This site on a DUF86 domain-containing protein from Flavobacterium poses a mixed chemical problem: its helices display greasy side chains among polar and positively charged ones. A binder has to cover the nonpolar surface without stranding polar groups away from water. Every verdict here rests on predicted structures, so structures and outcomes alike are computed rather than measured.

Target sequence: MAKSFAHCKAIGVKENYDFAETEAYDALIIKLTRNSDVFFQQIVKGYFKLKGEDHLFFIDRLNLLEKIGVIDSADALMELKSFRNQAVHEYSAVAFQELYEEAVQLTPFFQKTVSDFTNYLKREGAL

Starting binder, a 66-residue minibinder: NVTVADILAVARELRRAPSPEARREFRRLKREAEEEAAAGGGPSAEKLVLTWFLLEVLLSDEIDDD

This is the structural model for those sequences.
């Protein structure tokens, strides 16, 4: 994911992309989508299961993590989930530029969120 | 049985010098950890699986065969 992000950042956001540039952005989106799925469905959900709180809805999990200062913003993670859902459903969509721009904007936020959650888990002795 | 120390050791090797052998060992340990959790390993097995998924995200570049 980090290598794909650096590549896409060097390309930048444009109106037209050649084949190699399109492949680079598609690789970033696939990696961001896959890693965010693992984070939401396995890591966050798994943590709440360990705490005996596996009955919470997705938004309630994020709001709790924000309240205790583990993540910066529950709303921003909801935006990442919306991007992930959009990316899965709109592969044939004409608006590639918006999807590519969102991928570049969301990647560093997601990386920071994973890092912050990792540090939290270490402090809690969950790791 | 797989331990957190085993997973961390191979994760450290992947970060330092990724290789096909290190990737195979990481995937093998993942499979064994998942099997232990599926067999009803309790909180320790659940922590192992959580550690595994976290490392999979953090080391995604080192794990992927591009």
């Amino acid at each position: 994911m980090a290598k794909s992000f650096a590549h896409c950042k060097a390309i930048g956001v444009k109106e037209n992309y050649d084949f190699a540039e399109t492949e680079a952005y598609d690789a970033l989106i696939i990696k961001l989508t896959r890693n965010s799925d693992v984070f939401f469905q396995q890591i966050v959900k798994g943590y709440f299961k360990l705490k005996g709180e596996d009955h919470l809805f997705f938004i309630d999990r994020l709001n709790l993590l924000e309240k205790i200062g583990v993540i910066d913003s529950a709303d921003a993670l909801m935006e990442l989930k919306s991007f992930r859902n959009q990316a899965v459903h709109e592969y044939s969509a004409v608006a590639f530029q918006e999807l590519y721009e969102e991928a570049v904007q969301l990647t560093p936020f997601f990386q920071k969120t994973v890092s912050d959650f990792t540090n939290y888990l270490k402090r809690e002795g969950a790791l | 049985n797989v331990t957190v120390a085993d997973i961390l050791a191979v994760a450290r090797e992947l970060r330092r010098a990724p290789s096909p052998e290190a990737r195979r060992e990481f995937r093998r340990l993942k499979r064994e950890a998942e099997e232990e959790a599926a067999a009803g390993g309790g909180p320790s097995a659940e922590k192992l699986v959580l550690t595994w998924f976290l490392l999979e995200v953090l080391l995604s570049d080192e794990i992927d065969d591009d």

The starting design lays its third helix along the site, followed by an acidic tail. Each trial makes substitutions in the current lead, the best binder so far, and is compared with it.

## Trial 1: L50I/D61N

Does binding drop with L50I/D61N? Yes, it is predicted to drop sharply, and no reliable pose emerges. In the starting design, binder L50 rests on target I43, while binder D61 hydrogen-bonds to the backbone of target M1, A2 and K3. Asparagine gives up the negative charge that probably suits those backbone groups, and isoleucine branches closer to the helix. Either could be responsible.

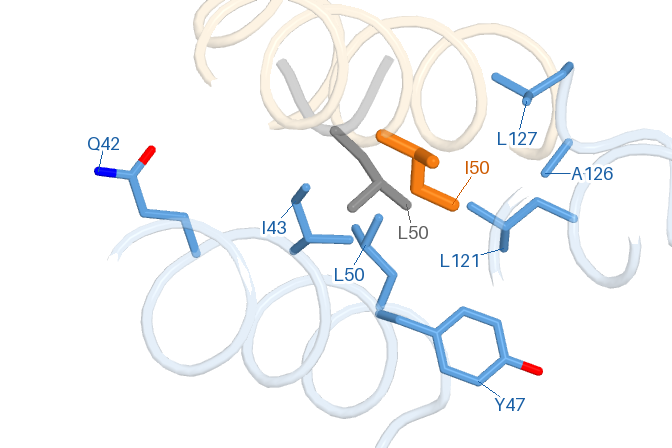
L50I near target I43, Y47 and L121, with the old side chain gray, the new one orange and target residues blue. Throughout, dashed lines are the polar contacts of just the one model drawn; the text goes by what most predictions agree on, which may be fewer bonds.

## Trial 2: L54K/D66N

Is L54K/D66N a good idea or a bad idea for binding? A very bad one in the prediction, which cannot place the binder with confidence. Binder L54 normally sits among target I43, T118 and L127, a largely nonpolar setting where lysine's charge would be costly. D66N also removes the charge that pairs with target K31, so the blame cannot be assigned cleanly.

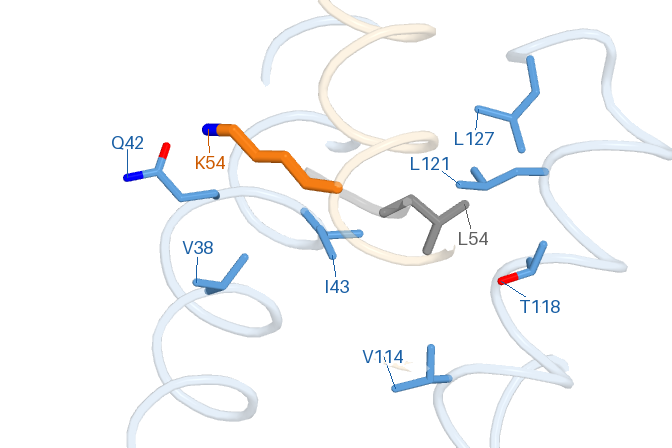
L54K, laid onto the earlier design's pose, near target I43, T118 and L127.

## Trial 3: E46D/F53Y

Suppose E46D/F53Y is swapped in: is that an upgrade? Yes, a predicted upgrade, and it becomes the current lead. The shorter binder D46 keeps the salt bridge to target K49 and the contact with target L50. Binder Y53 lies against target V38, Q42 and I43, as phenylalanine does. Its hydroxyl may suit this partly polar patch, but the unchanged contacts do not explain the gain.

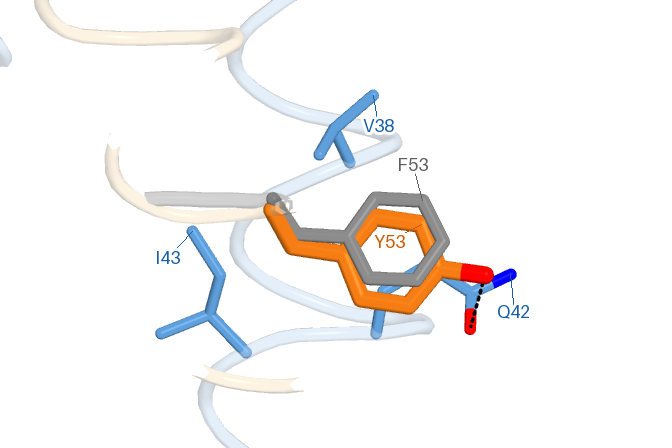
F53Y beside target V38, Q42 and I43.

## Trial 4: D61K

Is there any binding benefit from D61K? None: it is a severe predicted liability, leaving no trustworthy pose. Binder D61 hydrogen-bonds to the backbone of target M1, A2 and K3. Lysine cannot accept such bonds and brings positive charge near target K3. This lone substitution suggests that the aspartate is an important anchor.

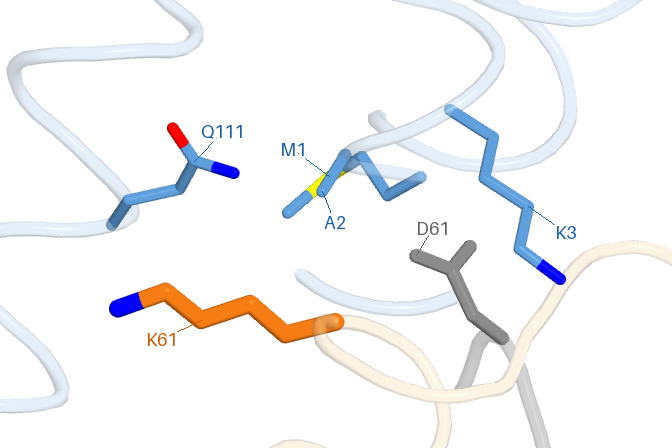
D61K, laid onto the earlier design's pose, near target M1, A2 and K3.

## Trial 5: L50H/V57A

Does L50H/V57A tend to improve or spoil binding? It is predicted to spoil it badly, with no convincing docked arrangement. Binder V57 nestles among target N35, V38, F110 and V114, where alanine would probably leave a gap. Histidine, meanwhile, puts a polar ring where binder L50 meets the greasy target I43. Both changes could contribute.

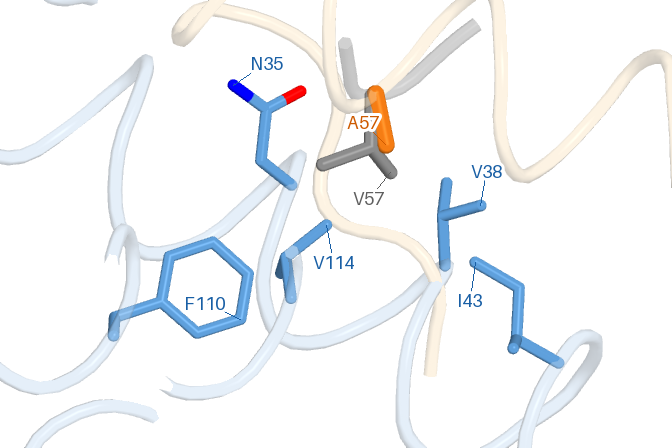
V57A, laid onto the earlier design's pose, near target N35, V38, F110 and V114.

## Trial 6: Y53K

Does binding fall with Y53K? Yes, predicted binding falls steeply. The binder's lysine still touches target Q42 and I43 and adds a hydrogen bond to Q42, but loses the tyrosine's contact with target V38. A thin, charged chain seems a poor replacement for a broad ring, even with small contact gains elsewhere.

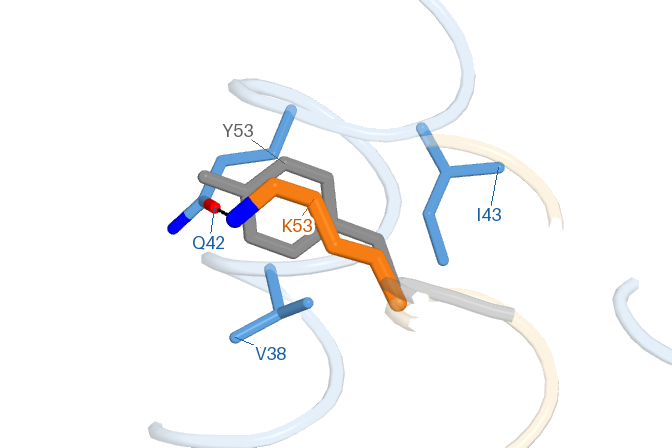
Y53K beside target V38, Q42 and I43.

## Trial 7: L58I/D64L

Good idea or bad idea: L58I/D64L? Neither, really; modelled binding holds steady and the current lead stays. Binder position 58 loses its hold on target V114. Binder L64 trades a salt bridge with target R34 for packing against target K31 and R34, while binder E56 takes up a salt bridge to R34. That replacement may cushion the loss.

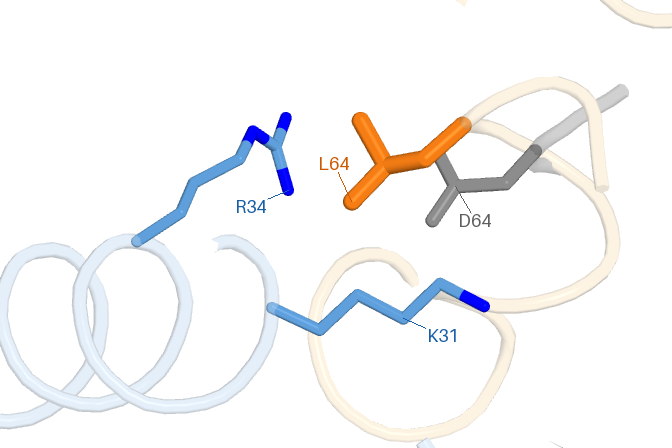
D64L beside target K31 and R34.

## Trial 8: W52Y

Would swapping in W52Y be an upgrade? Yes, it is a computed upgrade and becomes the current lead. Neither ring makes steady contact with the target, so the effect is presumably indirect, perhaps through how the helix sits. Binder K47, L50 and L54 gain contacts with target L127, L50 and T118, respectively. Binder K47 also leaves target L50, and binder Y53 leaves target I43.

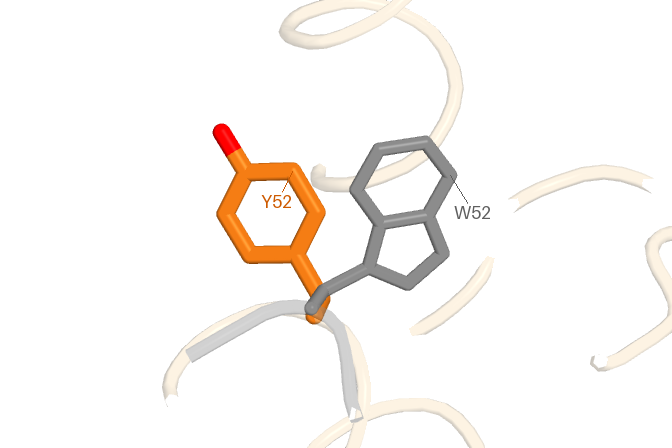
W52Y, with no target residue close enough to be drawn.

## Trial 9: P43W/K47Y

Does P43W/K47Y bring any benefit? No, it is a predicted liability. Binder W43 rests on target L50, which the proline only grazes. Binder Y47 also reaches target L50 and keeps touching A126, but loses L127, and its backbone hydrogen bond partner shifts from target G125 to A126. The rings may be too bulky here, or the proline may help start the binder's helix.

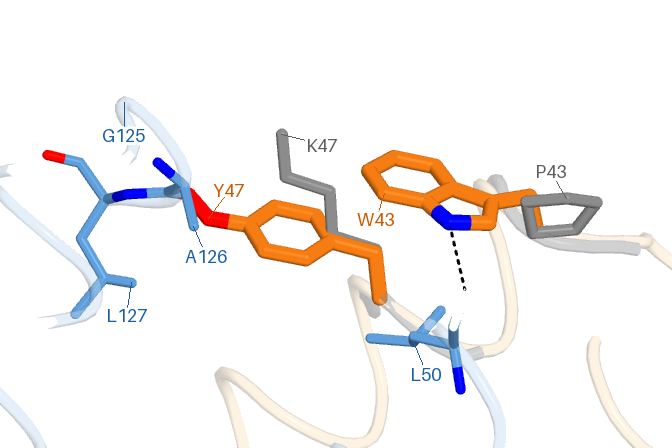
P43W/K47Y near target L50, G125, A126 and L127.

## Trial 10: L50A/D65A

Is L50A/D65A likely to improve or spoil binding? It tends to spoil it in the model. Binder A50 touches target G46 and Y47 instead of the leucine's partners, target I43 and L50. Binder position 65 has no steady target contact before or after, although neighboring D66 loses its salt bridge to target K31. Alanine may underfill position 50, but the tail substitution could matter too.

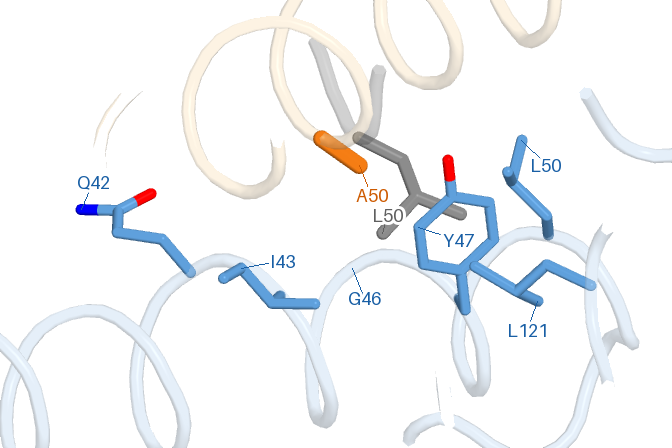
L50A near target I43, G46, Y47 and L50.

## Trial 11: Y53F/V57I

Does binding drop in the Y53F/V57I variant? Yes, it is expected to drop. Binder F53 adds target I43 to its partners, and binder I57 adds target N35 and F39, while binder positions 46, 47 and 50 lose some packing. The larger isoleucine may lever the helix aside, or the tyrosine's hydroxyl may be missed. Extra local contacts need not make a better fit.

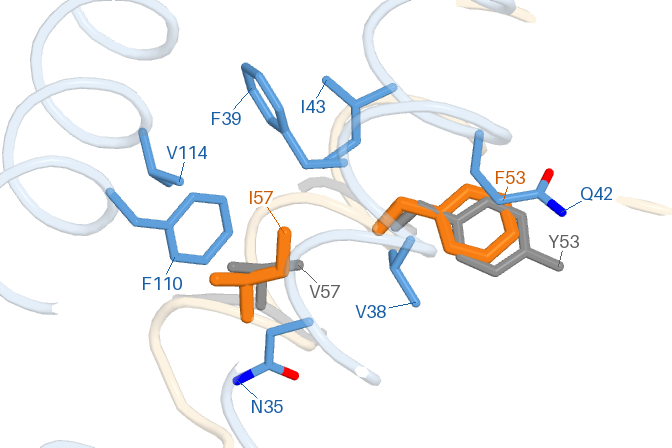
Y53F/V57I near target N35, V38, F39, Q42, I43, F110 and V114.

## Trial 12: K47A/L54D

Is K47A/L54D a good or a bad idea? A very bad one by the prediction, which settles on no dependable pose. Alanine removes the reach that lets binder K47 touch target A126 and L127 and hydrogen-bond to the backbone of G125. Aspartate puts a charge where binder L54 meets target I43, T118 and L127, probably the harsher change.

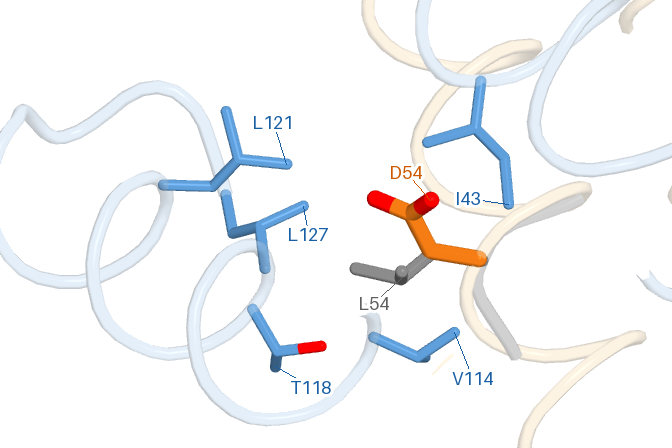
L54D, laid onto the earlier design's pose, near target I43, T118 and L127.

## Trial 13: K47A/L54P

Suppose K47A/L54P goes in: is that an upgrade? No, it is a large predicted downgrade, with the binder's placement uncertain. Proline is likely to kink the binder's third helix and cannot match leucine's reach toward target I43, T118 and L127. Every replacement of binder L54 so far fares badly, though each comes with a second substitution.

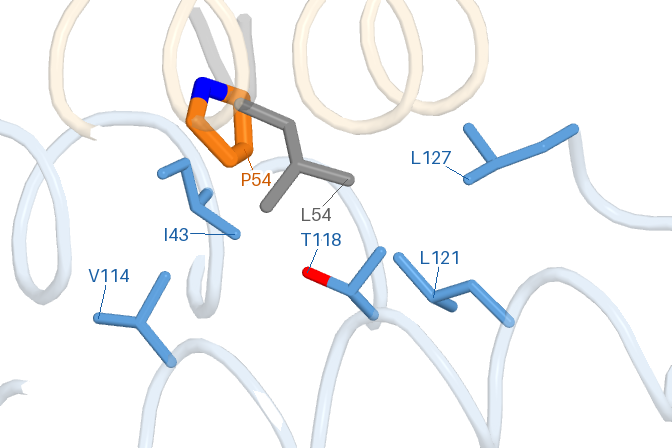
L54P, laid onto the earlier design's pose, near target I43, T118 and L127.

## Trial 14: K47L/L50V

Is there any benefit from K47L/L50V? Yes, a predicted benefit, making this the current lead. Binder L47 gives up the hydrogen bond to target G125 and the contact with L127, and lies against target L50 and A126, a natural setting for leucine. Binder V50 rests on target G46 instead of I43 and L50.

Elsewhere, binder V4 replaces L54 against target L127, and binder D66 loses its salt bridge. The pair may let the helix settle more snugly, but neither substitution earns the credit alone.

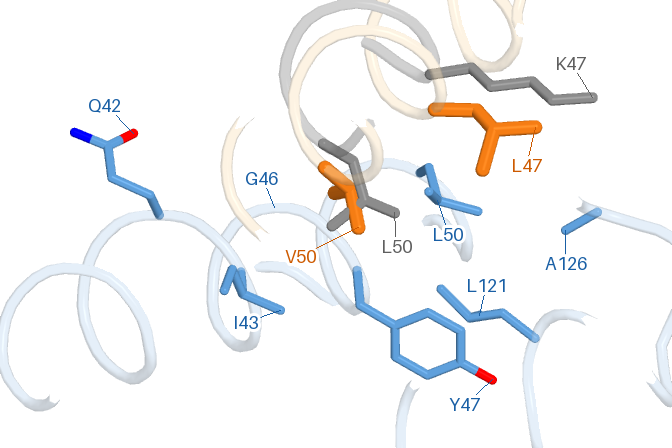
K47L/L50V near target I43, G46, L50 and A126.

## Trial 15: P43F/L47F

Does P43F/L47F tend to improve or spoil binding? It spoils predicted binding severely. Binder F47 keeps the leucine's partners, target L50 and A126, and binder F43 presses on target L50, which proline scarcely reaches. Binder V4 loses target L127. These shifts hardly explain so large a fall, but as in trial 9, paired rings or the loss of proline may disturb this end of the helix.

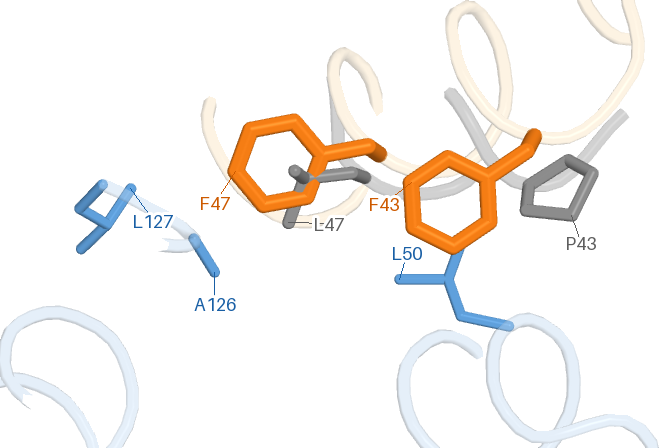
P43F/L47F near target L50, A126 and L127.

## Trial 16: L8K/L58E

Does binding drop with L8K/L58E? No, it is predicted to hold steady, and the current lead stays. Binder K8, on the first helix, reaches target L127, where leucine has no lasting contact. Binder E58 lets go of target V114, and binder L54 loses target T118. Position 58 seems peripheral enough to tolerate a charge, unless the lysine is compensating.

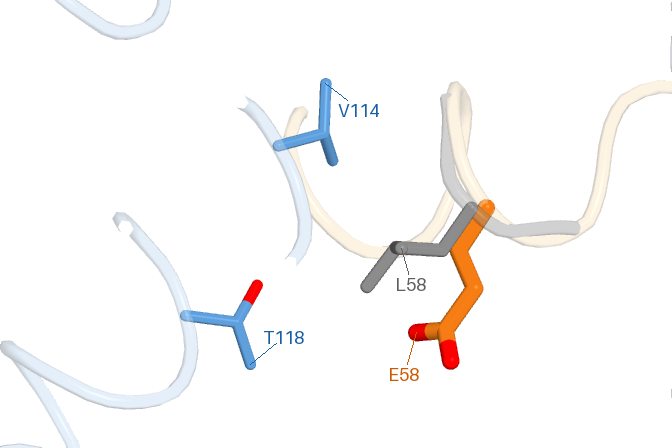
L58E near target V114 and T118.

## Trial 17: L8K

Is L8K alone a good idea or a bad one? Neither; computed binding is about the same, so it is not carried forward. Binder K8 again touches target L127, apparently to little effect. This suggests that it hides no large penalty from L58E in the previous trial.

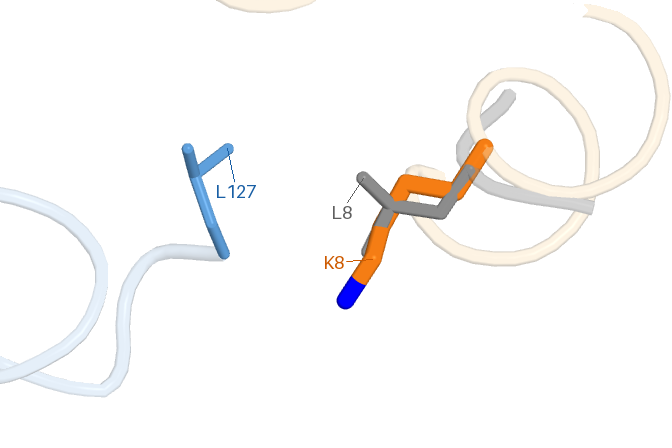
L8K beside target L127.

## Trial 18: L47I/E56Q

Would L47I/E56Q be an upgrade? No, it is a predicted downgrade. Binder I47 still touches target L50 and A126, and binder position 56 merely brushes target V38 in either form. The contacts leave the result unexplained. Isoleucine's branching may suit the helix less well, or the lost negative charge may matter near target R34.

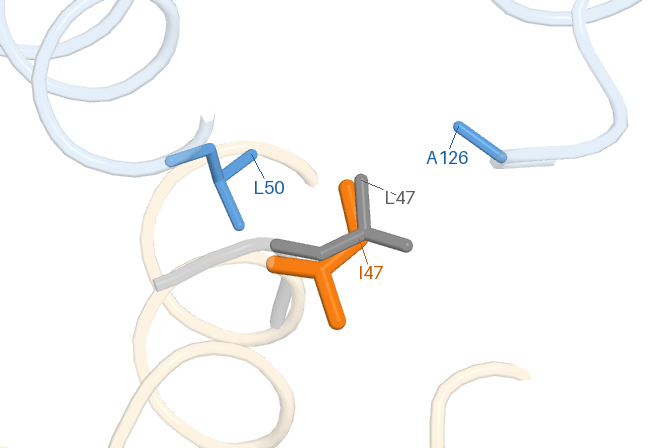
L47I near target L50 and A126.

## What this target wants

The best design overall comes from trial 14 and carries E46D/K47L/L50V/W52Y/F53Y. It has a confidently modelled interface and is predicted to bind far better than the start.

Final binder: NVTVADILAVARELRRAPSPEARREFRRLKREAEEEAAAGGGPSADLLVVTYYLLEVLLSDEIDDD

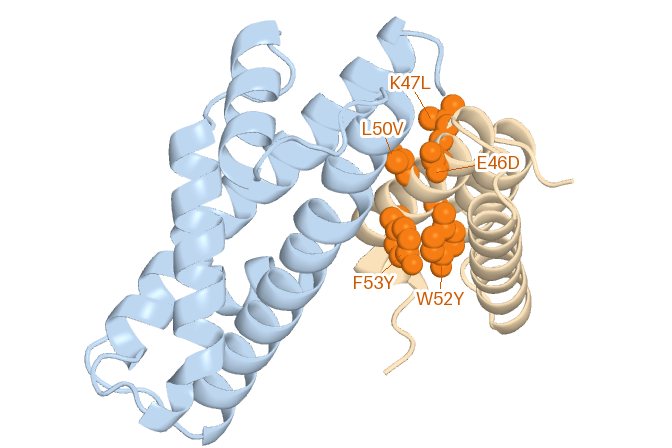
The final complex, with the target pale blue, the binder pale orange and side chains that differ from the start as orange spheres.

The predictions favor an unbroken helix with a closely fitted nonpolar face. On the binder, that means an aromatic ring at 53 against target V38, Q42 and I43, leucine at 54 against target I43 and T118, and valine at 57 against target V38, F110 and V114. Leucine at 47 and valine at 50 work as a pair near target L50, A126 and G46. Tyrosine is preferred to tryptophan at 52, apparently indirectly.

Acidic residues flank this face: binder D61 meets the backbone at the start of the target chain, and binder D46 pairs with target K49. Binder positions 8, 58 and 64 look more forgiving. The predictions argue most directly against lysine at 53 or 61. With less certainty, because the substitutions come in pairs, they also discourage charge or proline at 54, resizing 57, and aromatic rings at both 43 and 47.